Client: The target is an interleukin-20-like protein from Chondrichthyes: MRLLNDATFRSIPAEESCCFLNHLLRFYVENVFKHYTPTSDLIKRKTSSLANSFLSVKRDLRQCHAQRKCNCGEQSRAQIKKIQNAFEMLDQRAATVKAYSEVDILIRWMHGFQRN

The starting design is a 72-residue minibinder: SFKKLEAEAAVVFYLIAAELEGIISEENLEKLIEILLNDKELQEEFKELASEDPLEAVKAYMKKHGIKTLDD

Structure prediction before any mutation:
């Protein structure tokens, strides 16, 4: 059972996609990447670089929407909460493994959004 | 910036998941990152294999390159 499934993203109205993706990026930075504490300097540098890239994409998403705010509606907020709850219901290690293994899904969603 | 994220992120994230699951050690995670990020062809091969089952792809890749898993 995946945290991030395509049916969830397809249910988000197009005008709410920016906000939905911004919250997911924030969720990953704050709850997945921050709690991974490797001892290897190489791995630390790579994970820090990736976290900064997520923050950069997050900033670019807001800029792409021309001066308007990224706004969530009821549907996008409900789906974000659903993902957060599913993450929190898993044992923390299992949740982290699942979140890392599903980042490619989030990247695909962001790529599709930026093309619009 | 976004293209770099795609090329590096999937590989690194799959390997981190494997390390957290106990399939590989942190030392082997470091070695695999160096191997995959320094060879674009291997990186693409790994990404295609991992699209179905990322953790099984890590196991198969380590066996192919003679790197022992913690489960074995």
């Amino acid at each position: 059972m995946r945290l991030l499934n395509d049916a969830t993203f397809r249910s988000i109205p197009a005008e709410e996609s920016c906000c939905f993706l911004n919250h997911l990026l924030r969720f990953y930075v704050e709850n997945v990447f921050k709690h991974y504490t490797p001892t290897s300097d190489l791995i630390k540098r790579k994970t820090s670089s990736l976290a900064n890239s997520f923050l950069s994409v997050k900033r670019d998403l807001r800029q792409c929407h021309a001066q308007r705010k990224c706004n969530c509606g009821e549907q996008s907020r409900a789906q974000i909460k659903k993902i957060q709850n599913a993450f929190e219901m898993l044992d923390q290690r299992a949740a982290t493994v699942k979140a890392y293994s599903e980042v490619d899904i989030l990247i695909r969603w962001m790529h599709g959004f930026q093309r619009n | 910036s976004f293209k770099k994220l795609e090329a590096e992120a999937a590989v690194v994230f799959y390997l981190i998941a494997a390390e957290l699951e106990g399939i590989i050690s942190e030392e082997n995670l470091e070695k695999l990152i160096e191997i995959l990020l320094n060879d674009k062809e291997l990186q693409e091969e790994f990404k295609e294999l991992a699209s179905e089952d990322p953790l099984e792809a890590v196991k198969a890749y380590m066996k192919k390159h003679g790197i022992k898993t913690l489960d074995d």

Consultant: Every structure and binding outcome here comes from computed models of the complex rather than from measurement.

Client: Tighter or looser binding after Glu34Ala in the binder?

Consultant: Neither, really, in the prediction. Glu34, on the binder's second helix, rests against target Leu42, and alanine gives up that contact. It appears to contribute little. The starting design remains the current lead.

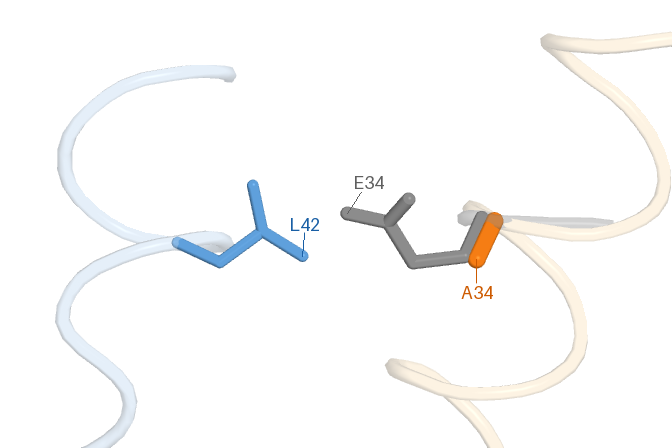
Glu34Ala beside target Leu42, with the old side chain gray, the new one orange and target residues blue. The close-ups each come from a single predicted structure, whose polar contacts are dashed; the text counts only contacts that most of the models share.

Client: Does Tyr14Trp make the binder–target association less stable?

Consultant: No, the predicted association becomes more stable. On the first helix, Tyr14 lies against target Ser101 and Asp104 and hydrogen-bonds to the aspartate. Tryptophan keeps all that and adds a hydrogen bond to the Ser101 backbone. The extra bond and broader ring plausibly explain the gain. This becomes the current lead.

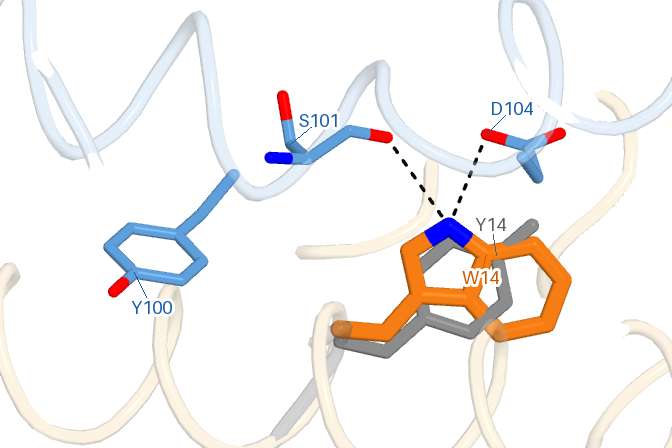
Tyr14Trp with target Tyr100, Ser101 and Asp104.

Client: My claim is that Leu20Glu + Glu30Lys + Glu34Tyr would impair recognition of the target. True?

Consultant: True, predicted recognition is severely impaired, with no reliable bound arrangement. In the lead, Leu20 nestles against target Tyr36, Thr96 and Tyr100, while Glu30 hydrogen-bonds to target Ser40. Burying a charge among those rings could be costly, as could reversing the charge at 30, but the effects are inseparable.

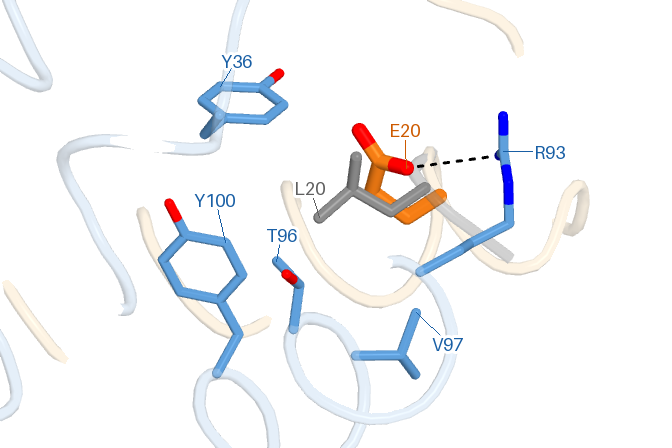
Leu20Glu with target Tyr36, Arg93, Thr96, Val97 and Tyr100.

Client: If the binder carried Ala9Arg + Ile16Phe + Glu19Tyr + Glu30Tyr, would its binding get stronger?

Consultant: No, it is predicted to weaken greatly, and the model cannot place the binder with confidence. All four side chains grow. Ala9 only grazes target Leu50 and Ile107, and Ile16 fits against target Tyr36 and Tyr100, so crowding along the first helix is one possibility.

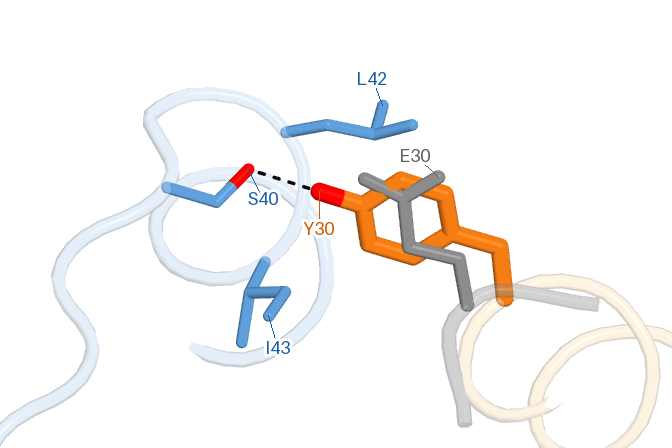
Glu30Tyr with target Ser40, Leu42 and Ile43.

Client: Tighter or looser after Phe2Thr + Ala17Gln + Leu20Ile?

Consultant: Far looser, by prediction, with no trustworthy complex to inspect. The lead's Phe2 covers target Val57, Met110 and Gln114, and its Ala17 sits close against target Val97, Tyr100 and Ser101. Glutamine may not fit where a methyl group does, though that is only an inference.

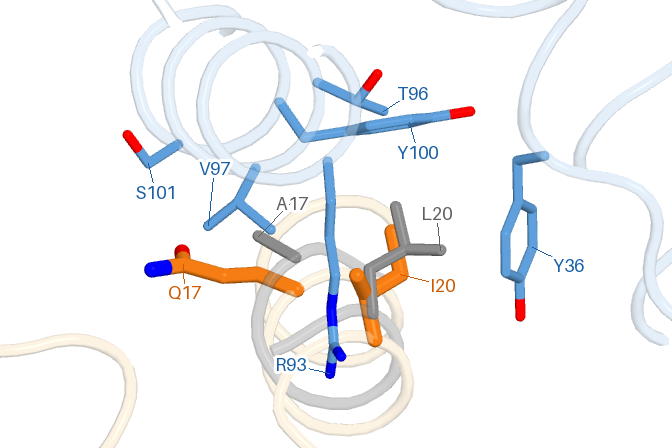
Leu20Ile and Ala17Gln with target Tyr36, Arg93, Thr96, Val97, Tyr100 and Ser101.

Client: Does Glu8Gln destabilize the association?

Consultant: No, computed stability is about the same. Glu8, on the first helix, forms a salt bridge with target Lys46, whereas neutral glutamine makes no lasting contact. Such pairs can be worth little when water competes for both charges. The lead is unchanged.

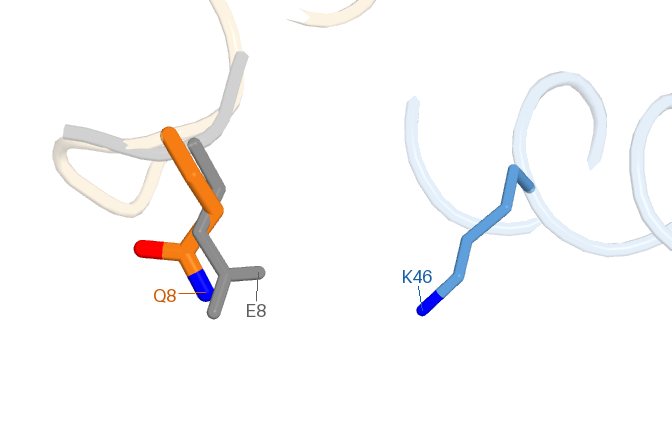
Glu8Gln with target Lys46.

Client: Phe2Ser + Ile16Leu + Ala17Ile + Glu30Leu would impair recognition. True?

Consultant: True, and heavily: the prediction finds no convincing way to bind. Serine removes the ring at 2, and leucine cannot keep Glu30's bond to target Ser40. Positions 16 and 17 are also reshaped together beside target Tyr100. Again an enlarged residue 17 accompanies a large loss, without being isolated as its cause.

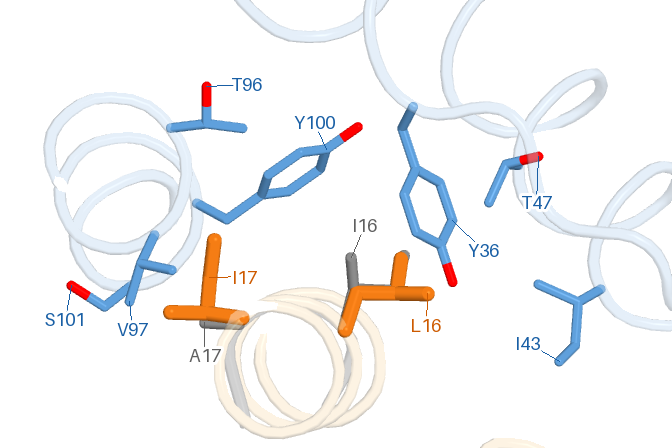
Ile16Leu and Ala17Ile laid onto the earlier design's pose, with target Tyr36, Ile43, Thr47, Thr96, Val97, Tyr100 and Ser101.

Client: Would binding get stronger with Phe2Val + Leu29Val + Glu30Val + Glu52Phe?

Consultant: No, it is expected to stay about the same. Val2 still reaches target Val57, Met110 and Gln114, and the valines at 29 and 30 keep their hydrophobic contacts around target Ile43. Hydrogen bonds to target Ser40 and Arg2 disappear, while binder Glu19 gains one to target Tyr36. So neither Phe2 nor Glu30 looks indispensable. The lead stays.

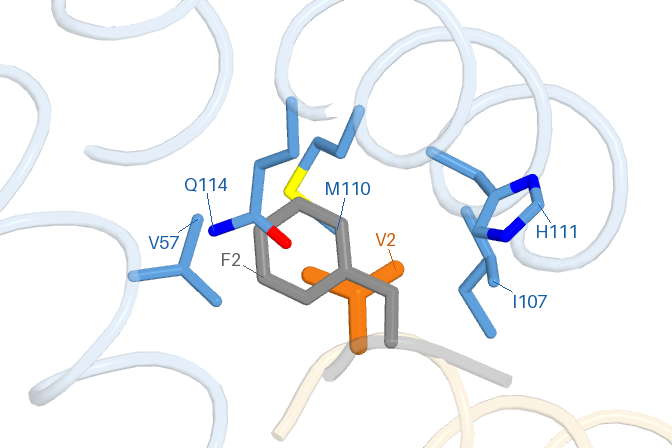
Phe2Val with target Val57, Ile107, Met110, His111 and Gln114.

Client: Tighter or looser with Ile16Gly + Leu20Phe + Glu30His?

Consultant: Much looser in the model, which settles on no dependable placement. Binder Ile16 and Leu20 both lean on target Tyr36 and Tyr100. Glycine removes one side chain and tends to loosen helices, while phenylalanine enlarges the other. That could spoil their shared fit, although His30 may contribute.

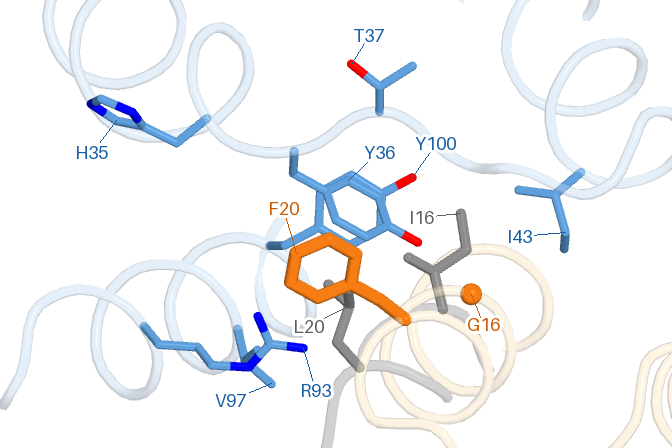
Leu20Phe and Ile16Gly with target His35, Tyr36, Thr37, Ile43, Arg93, Val97 and Tyr100.

Client: Does Glu6Leu + Glu21Ser + Glu26Asp + Glu30Asp make the association less stable?

Consultant: Yes, the modelled association is less stable, and the binder shifts. Glu26, on the second helix, hydrogen-bonds to the target loop at Thr39 and Ser40. Aspartate, one carbon shorter, loses that hold, and Asp30 loses its bond to Ser40. Binder Phe13 also leaves target Phe33 and Leu50. Insufficient reach is a reasonable explanation, though positions 6 and 21 change partners too.

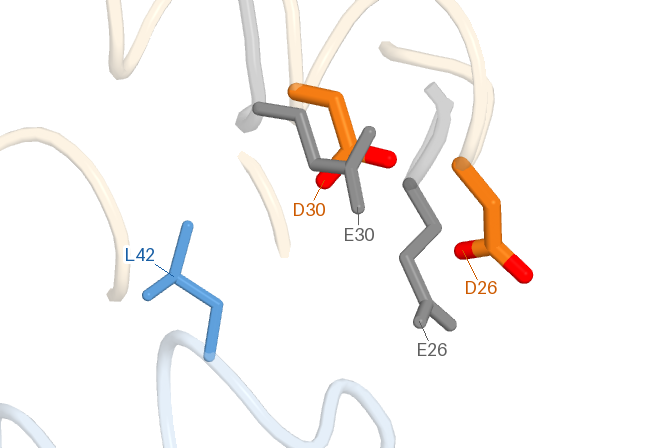
Glu26Asp and Glu30Asp with target Leu42, the old binder laid onto the new pose.

Client: Suppose I say Trp14Lys + Glu19Gln + Leu20Ile would impair recognition. True?

Consultant: Not true; predicted recognition improves, making this the current lead. Lys14 trades tryptophan's contacts for a salt bridge with target Asp104. Gln19 hydrogen-bonds to target Tyr36, which glutamate only brushed. Ile20 keeps target Tyr36 and Tyr100 and exchanges Thr96 for Val97. The credit is shared, but isoleucine is evidently acceptable here, casting suspicion on its earlier companions, Phe2Thr and Ala17Gln.

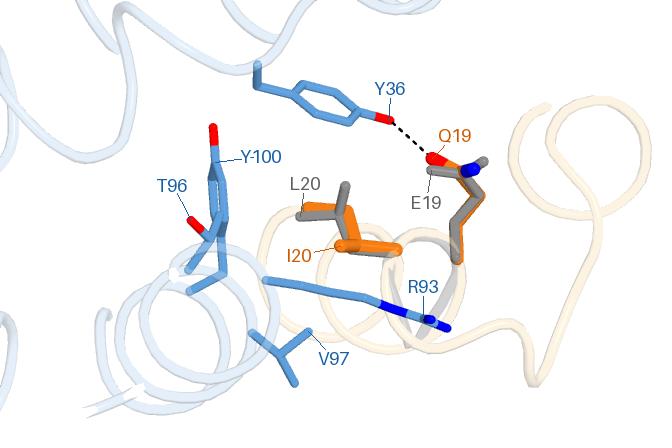
Leu20Ile and Glu19Gln with target Tyr36, Arg93, Thr96, Val97 and Tyr100.

Client: If the binder carried Phe2Asp + Lys14Trp + Leu29Met + Ala60Ile, would it bind more strongly?

Consultant: Yes, the prediction is stronger binding, and this takes over as the lead. Trp14 regains its bond to the backbone of target Ser101, Met29 keeps the contact with target Ile43, and Ile60 stays off the interface. Asp2 abandons phenylalanine's broad contact and merely skims target His111. Binder Phe13 gains target Ile107, but other packing is lost, so the contacts don't fully explain the improvement.

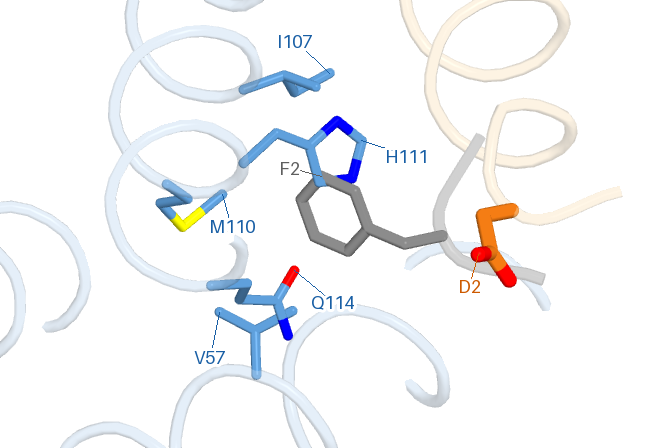
Phe2Asp with target Val57, Ile107, Met110, His111 and Gln114.

Client: Tighter or looser after Ala10Thr + Glu21Ala + Ala50Gly?

Consultant: Tighter, as computed, so all three carry forward. Thr10 hardly meets target Asp104, and Gly50 has no persistent partner. Ala21 preserves the contact with target Val97 and the bond to target Arg93, which uses the backbone and needs no glutamate. Binder Ala17 recovers a contact with target Ser101, but the reason for the gain is unclear.

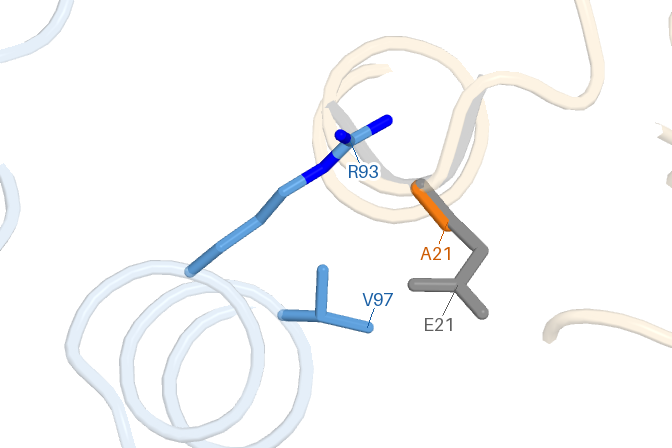
Glu21Ala with target Arg93 and Val97.

Client: Is the association less stable with Glu8Tyr + Ala9Gly + Ala21Phe?

Consultant: No, predicted stability is about level. Tyr8 adds packing against target Lys46 and Leu50, while Gly9 largely lets go of Leu50, so the two may offset each other. Phe21 has the same partners as alanine, suggesting this position tolerates very different sizes. The lead is retained.

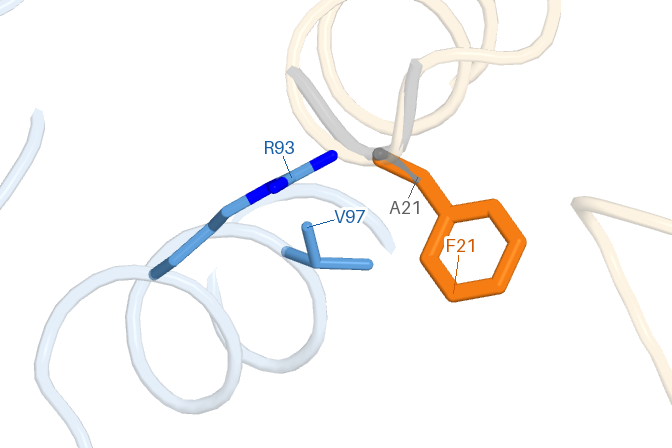
Ala21Phe with target Arg93 and Val97.

Client: Asp2Leu + Phe13Glu + Ile20Lys + Glu30Lys would impair recognition. True?

Consultant: True, the predicted loss is drastic, and no credible complex emerges. Binder Phe13 sits among target Phe33, Leu50, Phe54, Tyr100 and Val103, in the middle of the hydrophobic surface. Glutamate there and lysine at 20 would put charges against groups that cannot replace their surrounding water. Both are likely suspects, though neither appears alone.

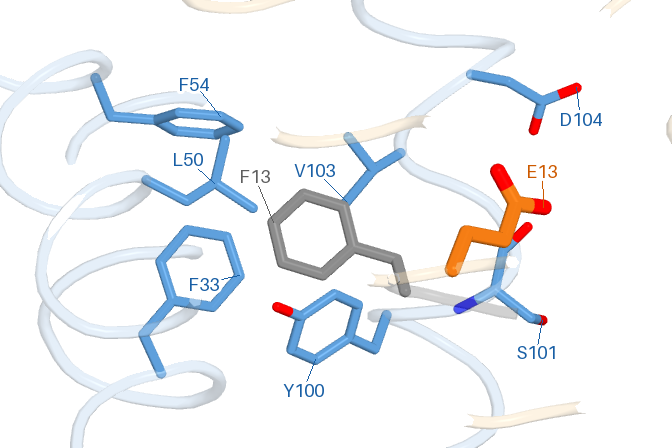
Phe13Glu with target Phe33, Leu50, Phe54, Tyr100, Ser101, Val103 and Asp104.

Client: Would Met29Phe + Glu30Arg + Glu34Arg strengthen binding?

Consultant: No, modelled binding weakens instead. Phe29 still meets target Ile43, and Arg34 still meets target Leu42. Arg30 loses Ile43 and the hydrogen bond to target Ser40, and binder Glu26 slips off target Pro38. The valine variant managed without that bond, so added bulk or positive charge on the second helix seems a likelier cause.

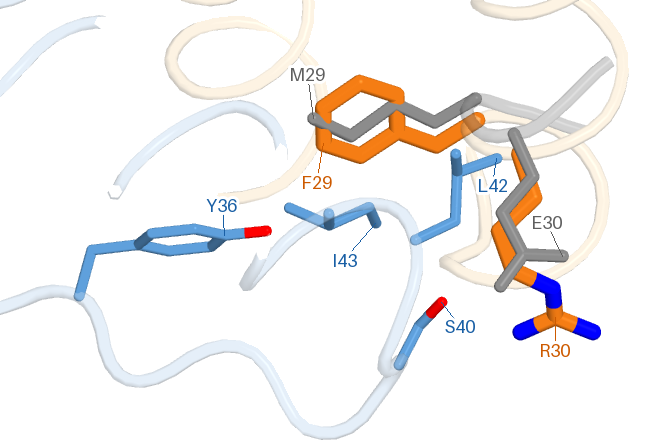
Glu30Arg and Met29Phe with target Tyr36, Ser40, Leu42 and Ile43.

Client: Tighter or looser with Glu6Asp + Ile16Met + Leu37Glu + Pro54Leu?

Consultant: Far looser in the prediction, despite some new contacts. Met16 extends to target Thr47 and Leu50, Glu37 forms a salt bridge with target Lys46, and Leu54 keeps proline's contact with target Ser101. However, the shorter Asp6 loses target Ile107 and His111, including a hydrogen bond to the histidine. Binder Ala9 and Ser51 also lose their partners. These losses may outweigh the additions.

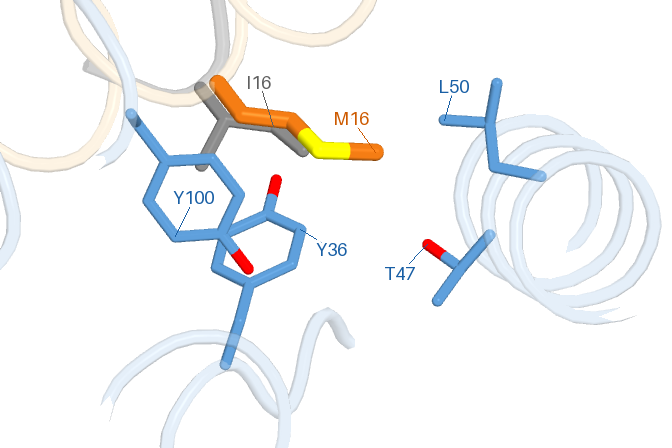
Ile16Met with target Tyr36, Thr47, Leu50 and Tyr100.

Client: Does Asp2His + Pro54Ala + Leu55Ala make the association less stable?

Consultant: Yes, it is computed to be less stable, so the lead stands. His2 gains a hydrogen bond to target His111 and Ala54 a backbone bond to target Ser101, while binder Ala17 loses Ser101. The contacts explain this poorly. Perhaps Pro54 and Leu55, on the fourth helix, help hold the binder's own shape.

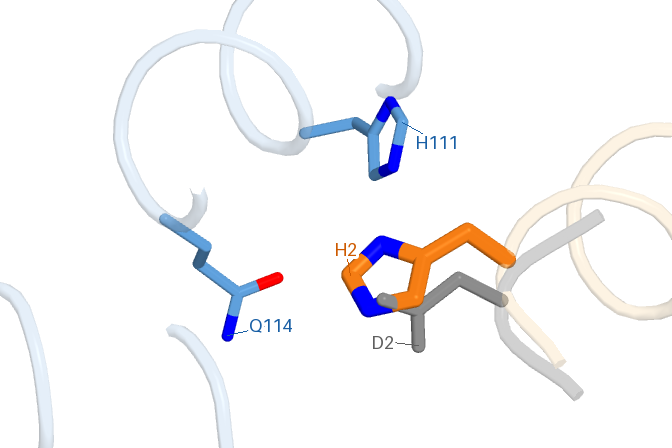
Asp2His with target His111 and Gln114.

Client: Which design comes out best overall?

Consultant: The lead established by Ala10Thr + Glu21Ala + Ala50Gly, which also inherits Phe2Asp, Tyr14Trp, Glu19Gln, Leu20Ile, Leu29Met and Ala60Ile. It is predicted to bind far better than the start, with a confidently modelled interface: SDKKLEAEATVVFWLIAAQIAGIISEENMEKLIEILLNDKELQEEFKELGSEDPLEAVKIYMKKHGIKTLDD

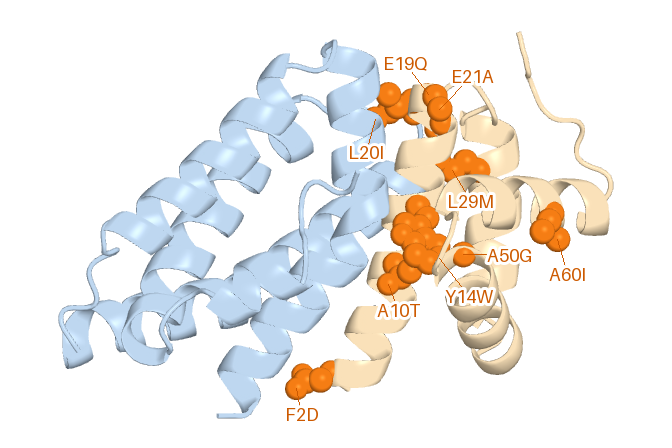
The whole final complex, target pale blue and binder pale orange, with side chains that differ from the start as orange spheres.

Client: What does this target want from a binder?

Consultant: The predictions favor a closely fitted hydrophobic face on the binder's first helix: Phe13 among target Phe33, Leu50 and Phe54, Ile16 and isoleucine or leucine at 20 against target Tyr36 and Tyr100, and a small Ala17 beside them. Tryptophan at 14, against target Ser101 and Asp104, is the one improvement shown in isolation, though lysine also serves.

Around that face, they favor polar side chains with enough reach: Glu6 to target His111, Gln19 to target Tyr36, and Glu26 to the target loop at Thr39 and Ser40. The second helix suits a moderate hydrophobic residue at 29 and glutamate or valine at 30. Positions 2, 8, 21 and 34 allow more freedom.

They argue against charges at 13 or 20, enlarging 17, replacing Ile16 or Pro54, shortening Glu6 or Glu26, and large or positive residues at 30. Those warnings all come from combined mutations, so each is provisional. An added salt bridge or hydrogen bond does not reliably improve predicted binding.